# Side-chain substitutions in a minibinder for CheW

The target is the chemotaxis protein CheW from Spongiibacteraceae.

Target sequence: MSGELQSTIAANELATLLIPMSGKQLVLPNVSVAEIIPYIEPQADDDKPDWYLGAFNWRNTDVPLVSFEAMNGESSGGQGKDRRIAVLNGLVDNQRLPFCGIVTEGVPRLMRIMPDEVSADEGATKGPSELSSVMVSGEKAVIPDVDFIQQEVLNVL

Starting binder sequence: SKKLYMQIETEIMKSLFKEEFEKLMKENEKEGLKEAEEIVSKYKKKGIKEFNKIRDEYKDDPDKLEKKLEKHISDTMDALRKELKRKKQ

Co-folded model of the target and the binder:
Amino acid sequence: MSGELQSTIAANELATLLIPMSGKQLVLPNVSVAEIIPYIEPQADDDKPDWYLGAFNWRNTDVPLVSFEAMNGESSGGQGKDRRIAVLNGLVDNQRLPFCGIVTEGVPRLMRIMPDEVSADEGATKGPSELSSVMVSGEKAVIPDVDFIQQEVLNVL
Amino acid sequence: SKKLYMQIETEIMKSLFKEEFEKLMKENEKEGLKEAEEIVSKYKKKGIKEFNKIRDEYKDDPDKLEKKLEKHISDTMDALRKELKRKKQ
Repeated sequence: MSGELQSTIAANELATLLIPMSGKQLVLPNVSVAEIIPYIEPQADDDKPDWYLGAFNWRNTDVPLVSFEAMNGESSGGQGKDRRIAVLNGLVDNQRLPFCGIVTEGVPRLMRIMPDEVSADEGATKGPSELSSVMVSGEKAVIPDVDFIQQEVLNVL
Repeated sequence: SKKLYMQIETEIMKSLFKEEFEKLMKENEKEGLKEAEEIVSKYKKKGIKEFNKIRDEYKDDPDKLEKKLEKHISDTMDALRKELKRKKQ
């Protein structure tokens, strides 16, 4: 087993980002996010689903921008003046989709979580883009289904 | 719960796995192996696909899931390093 991987896991905490969305928060590992940037108006593509907001140029790469809320069957978010783009690393097919952006409702915040700080958030009905509704350090959050999100983007490219 | 914590930990493991492929590719390109990108990309595609399969299969057994992913990562990286060494000779 790689000593580098084992050392990272043995730290007994996970570095995550809490990402404000419309009416909820996402929790993602910090390493899943390449960058948090100010909102950039994407070049729209009317031939794609409503959750596909368009593409924007980032570091000389065209990056798809999506509404998590719309993909999840909710009203689109990302209307606030503090909105950002969370640029996620591609994990499904990174040659065709090296990066994928999601619009946030506000500025993401770093949170380090320990095993005993993660519990179920009972009773929530989950949307198609969600893995789990959780409590992390006393705050409600959703673990997004990043594989599903990126696969949906790949399906419309 | 341990299952929910492991969901987050698994994403970290995948990101680190991806980083190892990138590190090996850059190192071997610097050492003059022009096939490095092709070789690493093959192992990465297969490695990530199998990672996801293991994650889905063992999602309800966090201890076994962690062990299976660790072994898979180790075996994949060992095989890749051997292939890169062989191609440099």

All structures and changes in binding described here come from computation, and none has been checked by experiment.

Trial 1. The mutation Y5->V, in helix 1 of the starting binder, is predicted to destabilize the complex. The tyrosine lies against target L14, M114 and P115, whereas the valine variant cannot be placed reliably on the target. A short, branched side chain probably cannot cover the nonpolar surface that an aromatic ring spans.

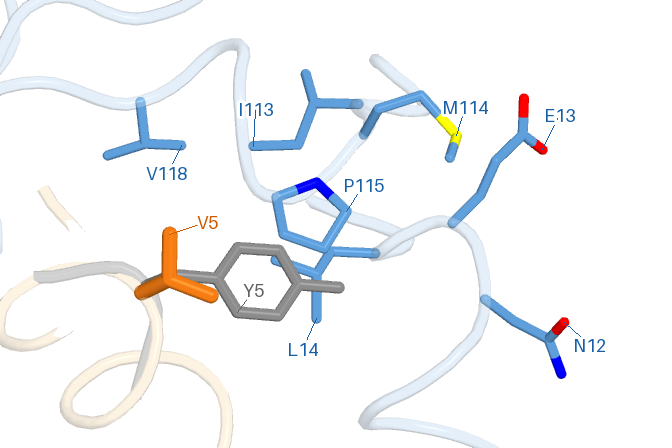
Binder Y5->V, with the old side chain in gray, the new one in orange, and target residues including L14, M114 and P115 in blue. Throughout, dashed lines are the polar contacts of just the one model drawn; some don't hold up in repeat predictions, and the text doesn't count them.

Trial 2. Together, E9->G in helix 1 and E66->S in helix 3 leave predicted affinity about the same. Binder E9 rests against target I9 and L14, which glycine only grazes, while binder position 66 skims target I9 with either residue. The packing of E9 seems to contribute little, and neither mutation is kept.

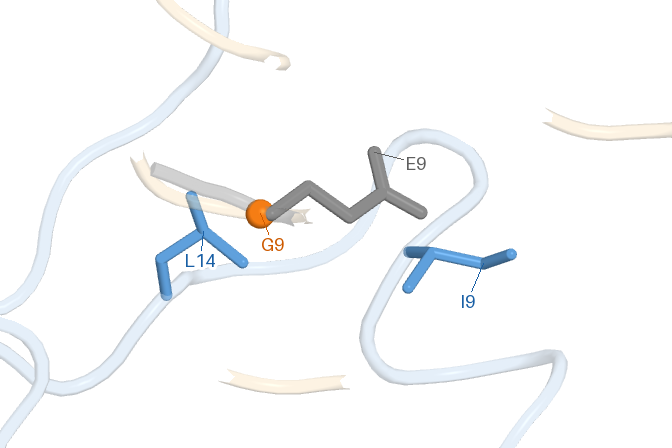
Binder E9->G beside target I9 and L14.

Trial 3. With S1->W at the binder's N-terminus and I12->F in helix 1, the modelled interface deteriorates. Binder S1 forms a backbone-to-backbone hydrogen bond with target V118, and binder I12 sits against target L14, P29 and V31. The variant has no dependable binding geometry. Either ring may be hard to accommodate, but their effects cannot be separated.

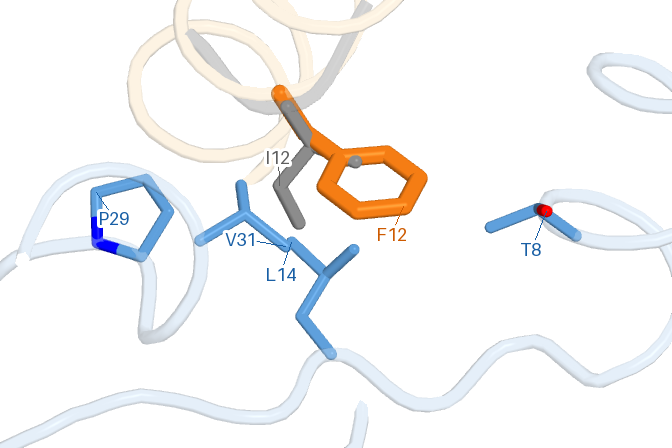
Binder I12->F among target T8, L14, P29 and V31.

Trial 4. The predicted effect of E9->I combined with E66->K is negative. Both original glutamates lie near target I9, but the contacts of their replacements are uncertain. Isoleucine might seem a good partner for target I9 and L14, and the contacts do not explain why the pair fares worse.

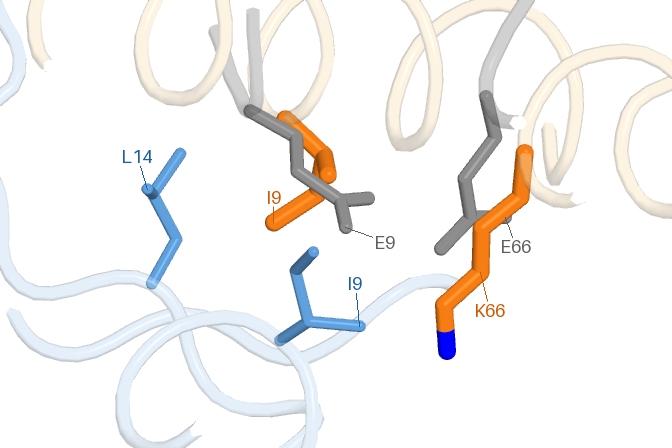
Binder E9->I and E66->K with target I9 and L14.

Trial 5. Predicted affinity decreases with Q7->Y in helix 1. The glutamine forms a hydrogen bond with target S132, and no reliable arrangement emerges once it is replaced. Tyrosine can also form hydrogen bonds, but its rigid ring may hold the hydroxyl away from the spot that the flexible amide reaches.

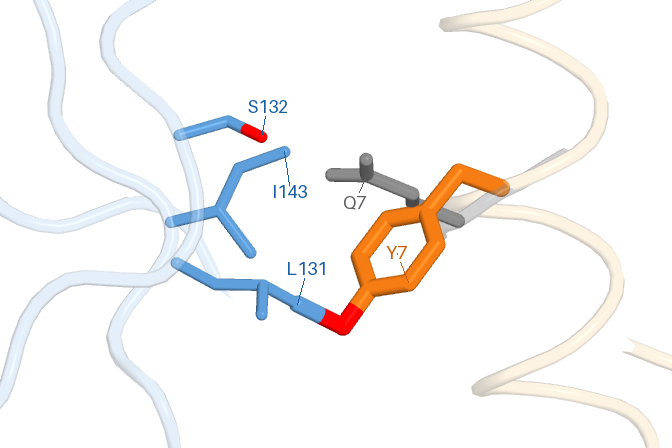
Binder Q7->Y near target L131, S132 and I143.

Trial 6. Pairing S1->A with E9->F is predicted to destabilize the complex. The variant's position on the target is uncertain. Alanine could in principle retain the backbone hydrogen bond to target V118, so suspicion falls on the bulky ring next to target I9 and L14, although neither mutation is tested alone.

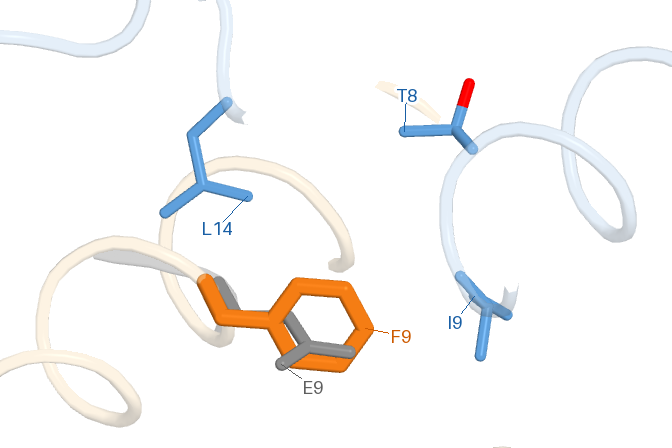
Binder E9->F beside target T8, I9 and L14.

Trial 7. The mutation L16->T, in helix 1, has a roughly neutral predicted effect and is not kept. The leucine contacts target L5, but the threonine variant cannot be positioned with confidence. This is therefore only weak evidence that the site accepts a smaller, more polar residue.

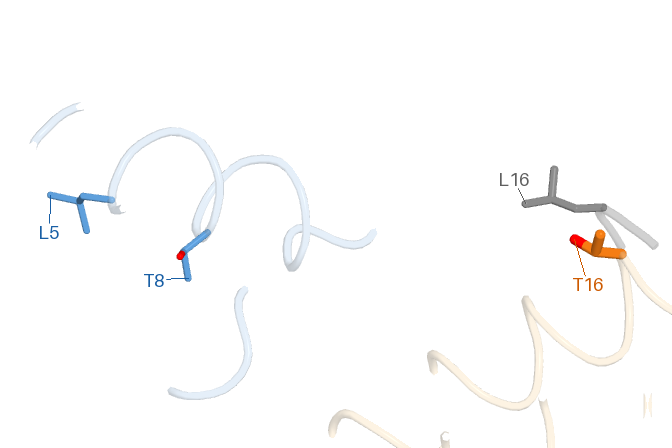
Binder L16->T near target L5 and T8.

Trial 8. The modelled interface deteriorates when Y5->N and I8->Y are made together. Binder Y5 and I8, a helical turn apart, both touch target L14, and I8 also meets target P29 and I143. The new contacts are unresolved. Loss of the ring at position 5, crowding at position 8, or both could be responsible.

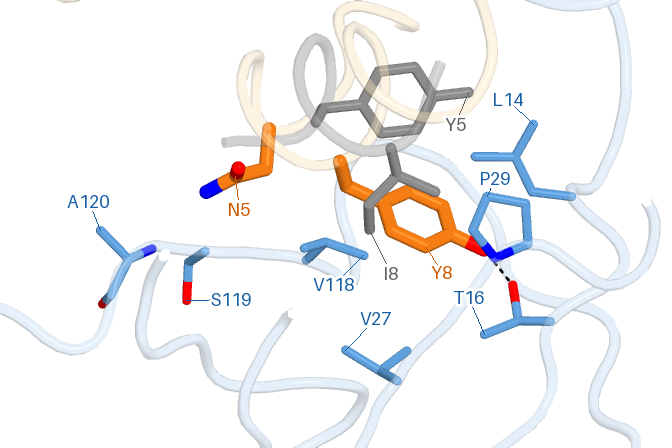
Binder I8->Y and Y5->N with target residues including L14, V27, P29 and V118.

Trial 9. On its own, I8->V decreases predicted affinity. Valine is only a methylene group smaller than isoleucine, yet the variant has no well-defined placement. The hydrophobic patch of target L14, P29 and I143 appears to need the full reach of isoleucine. The starting binder remains the best design so far.

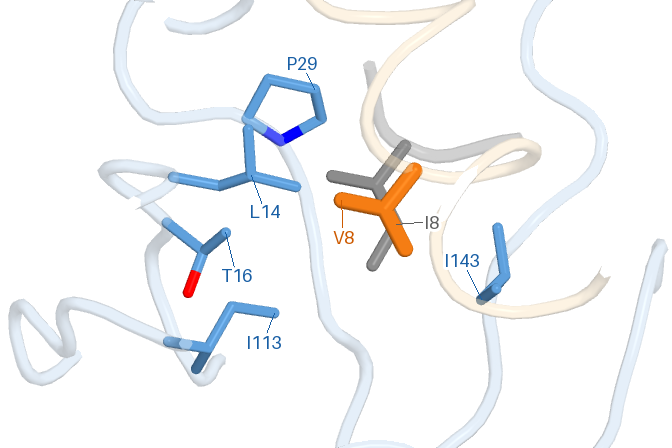
Binder I8->V among target L14, T16, P29, I113 and I143.

Trial 10. With E11->V in helix 1 and S74->N in helix 3, predicted affinity increases greatly. Valine lies against target P29, as the glutamate does, and N74 gives up the faint contact of S74 with target M1. Elsewhere, binder S1 gains a backbone hydrogen bond to target P115 and binder L4 meets target V118, while binder S15 leaves target V31 and binder K18 loses its hydrogen bond to the backbone of target G90. A nonpolar group plausibly suits the proline ring better than a carboxylate, which is costly to strip of water, but the gain belongs to the pair. Both mutations are carried forward.

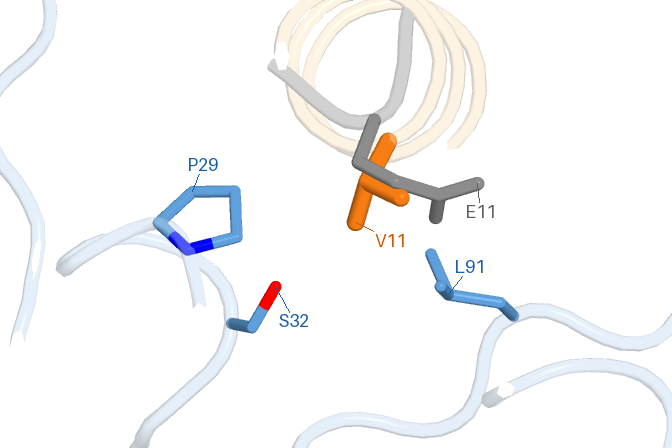
Binder E11->V with target P29, S32 and L91.

Trial 11. The mutation K18->L, in helix 1, is predicted to stabilize the complex strongly. In the best design so far, the lysine only brushes target G90, whereas leucine settles against L91 in the same target loop. Helix 2 also gains hydrogen bonds, from binder S41 to target Q95 and from binder K44 to target N94. Hydrophobic contact between the leucines may help seat this loop against the binder. L18 is retained.

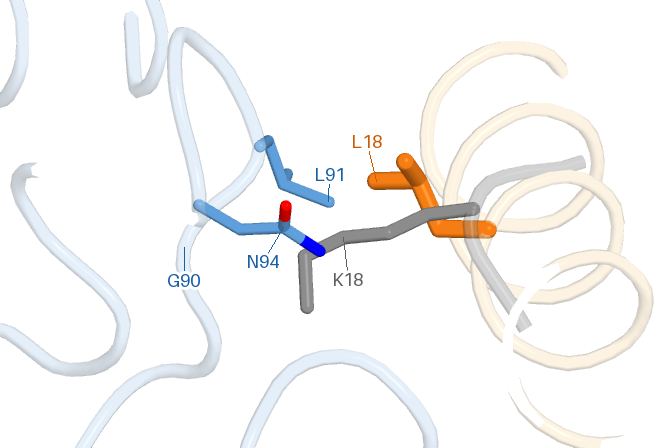
Binder K18->L beside target G90, L91 and N94.

Trial 12. Introducing I8->W and E20->W into helix 1 has a large negative predicted effect. Binder I8 fits among target L14, V27, P29 and I143, while binder E20 has no persistent partner, and the double variant cannot be placed reliably. Overfilling the site around position 8 is the likelier cause, though W20 may contribute. Both mutations are discarded.

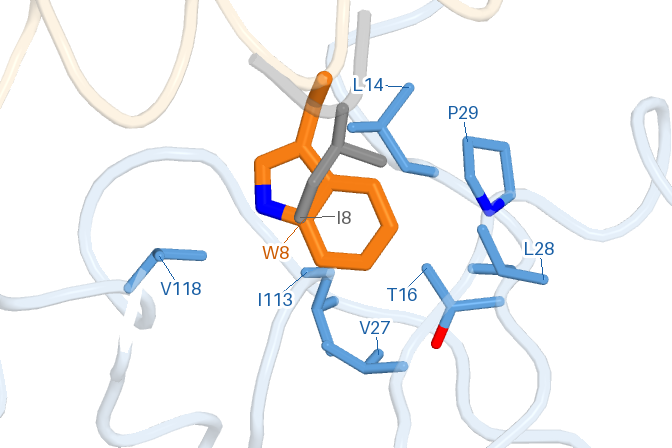
Binder I8->W among target residues including L14, V27, P29 and I113.

Trial 13. Predicted affinity is essentially unchanged by K44->Q in helix 2. Glutamine preserves the hydrogen bond to target N94, suggesting that this contact does not need a positive charge. Binder S15 regains target V31, while binder L4 loses target V118. The lysine stays.

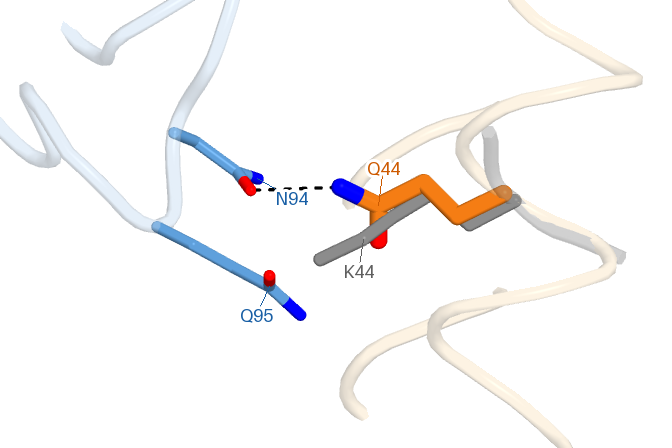
Binder K44->Q near target N94 and Q95.

Trial 14. The modelled interface improves with I12->M. Methionine keeps the isoleucine's contacts with target L14, P29 and V31 and extends to L5 and T8 in the target's N-terminal helix. Binder K2 gains a hydrogen bond to target N12 and contact with target P115, binder Y5 meets target E13, and binder E9 parts from target L14. A flexible, unbranched chain probably follows this surface better than a branched or rigid one. M12 joins the best design so far.

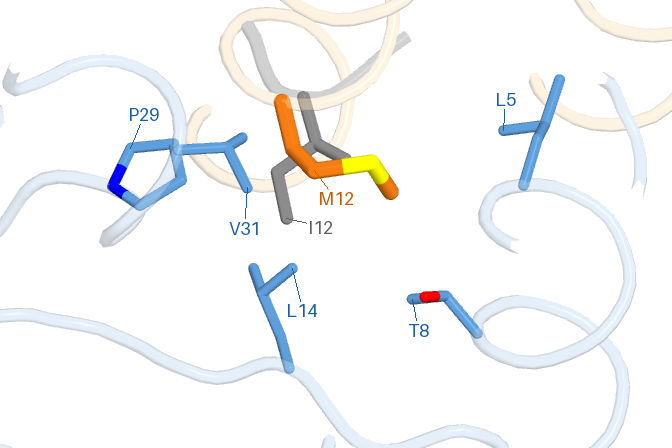
Binder I12->M among target L5, T8, L14, P29 and V31.

Trial 15. The predicted effect of K44->N is about neutral. Although much shorter than lysine, asparagine still forms a hydrogen bond with target N94. As with glutamine, a polar group seems sufficient whatever its length or charge, and the mutation is not adopted.

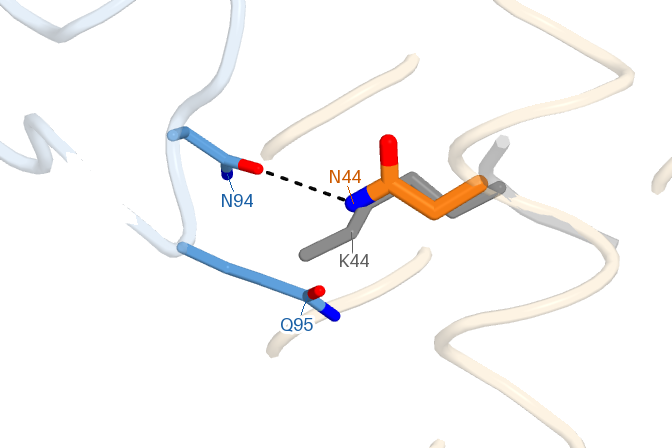
Binder K44->N near target N94 and Q95.

Trial 16. The mutation Y5->F leaves predicted affinity much as it is. Phenylalanine loses the hydrogen bond to the backbone of target E13 and the contact with target V118, but still covers target E13, L14, I113, M114 and P115. Taken with trial 1, this suggests that the ring matters more than its hydroxyl. The binder keeps Y5.

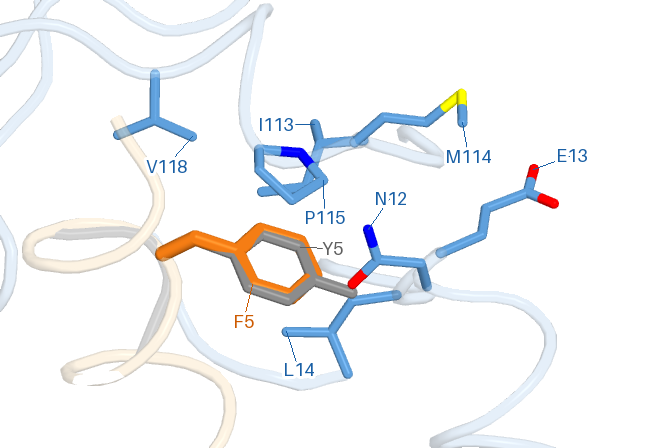
Binder Y5->F with target residues including E13, L14, M114, P115 and V118.

Trial 17. With I73->M in helix 3, the modelled interface neither improves nor deteriorates appreciably. Both side chains lie against target M1 and L5. Binder Y5 gains a hydrogen bond to the backbone of target L14 and loses its packing with target E13, while binder K2 loses its bond to target N12 and binder M12 its contact with target L5. These shifts may be minor or may cancel, and I73 stays.

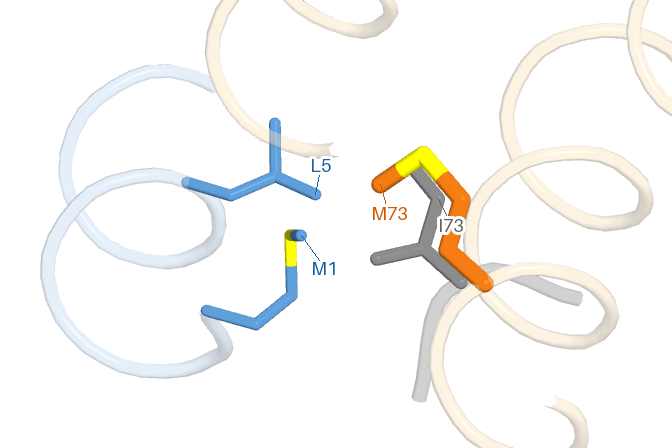
Binder I73->M beside target M1 and L5.

The best design overall is that of trial 14, which carries E11->V, I12->M, K18->L and S74->N. Its predicted affinity is far higher than that of the starting binder, and its interface is modelled with confidence.

Final binder sequence: SKKLYMQIETVMMKSLFLEEFEKLMKENEKEGLKEAEEIVSKYKKKGIKEFNKIRDEYKDDPDKLEKKLEKHINDTMDALRKELKRKKQ

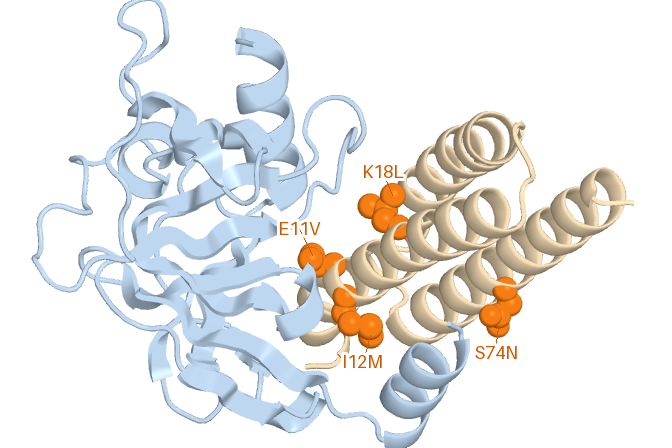
The whole final complex, with the target in pale blue, the binder in pale orange, and side chains that differ from the start as orange spheres.

For this target, the predictions favor a hydrophobic face along binder helix 1. That means an aromatic ring at position 5 over target L14, M114 and P115, isoleucine at 8 among target L14, V27, P29 and I143, methionine at 12 reaching toward the target's N-terminal helix, and leucine at 18 against target L91. Valine at 11, against target P29, is also favored, though it is tested only together with binder N74.

Polar contacts border this face in the model. The backbone of binder S1 bonds to target P115 and V118, binder Q7 bonds to target S132, and binder K14 and R55, neither of which is varied, form salt bridges with target D147. There is latitude at binder position 44, where lysine, glutamine and asparagine serve about equally, and at 73, which takes isoleucine or methionine.

The predictions disfavor shrinking binder position 5 or 8 to valine, placing tyrosine at 7, and leaving lysine at 18. Aromatic residues at 8 or 12 and large hydrophobic residues at 9 also look unfavorable, although that evidence comes only from paired mutations.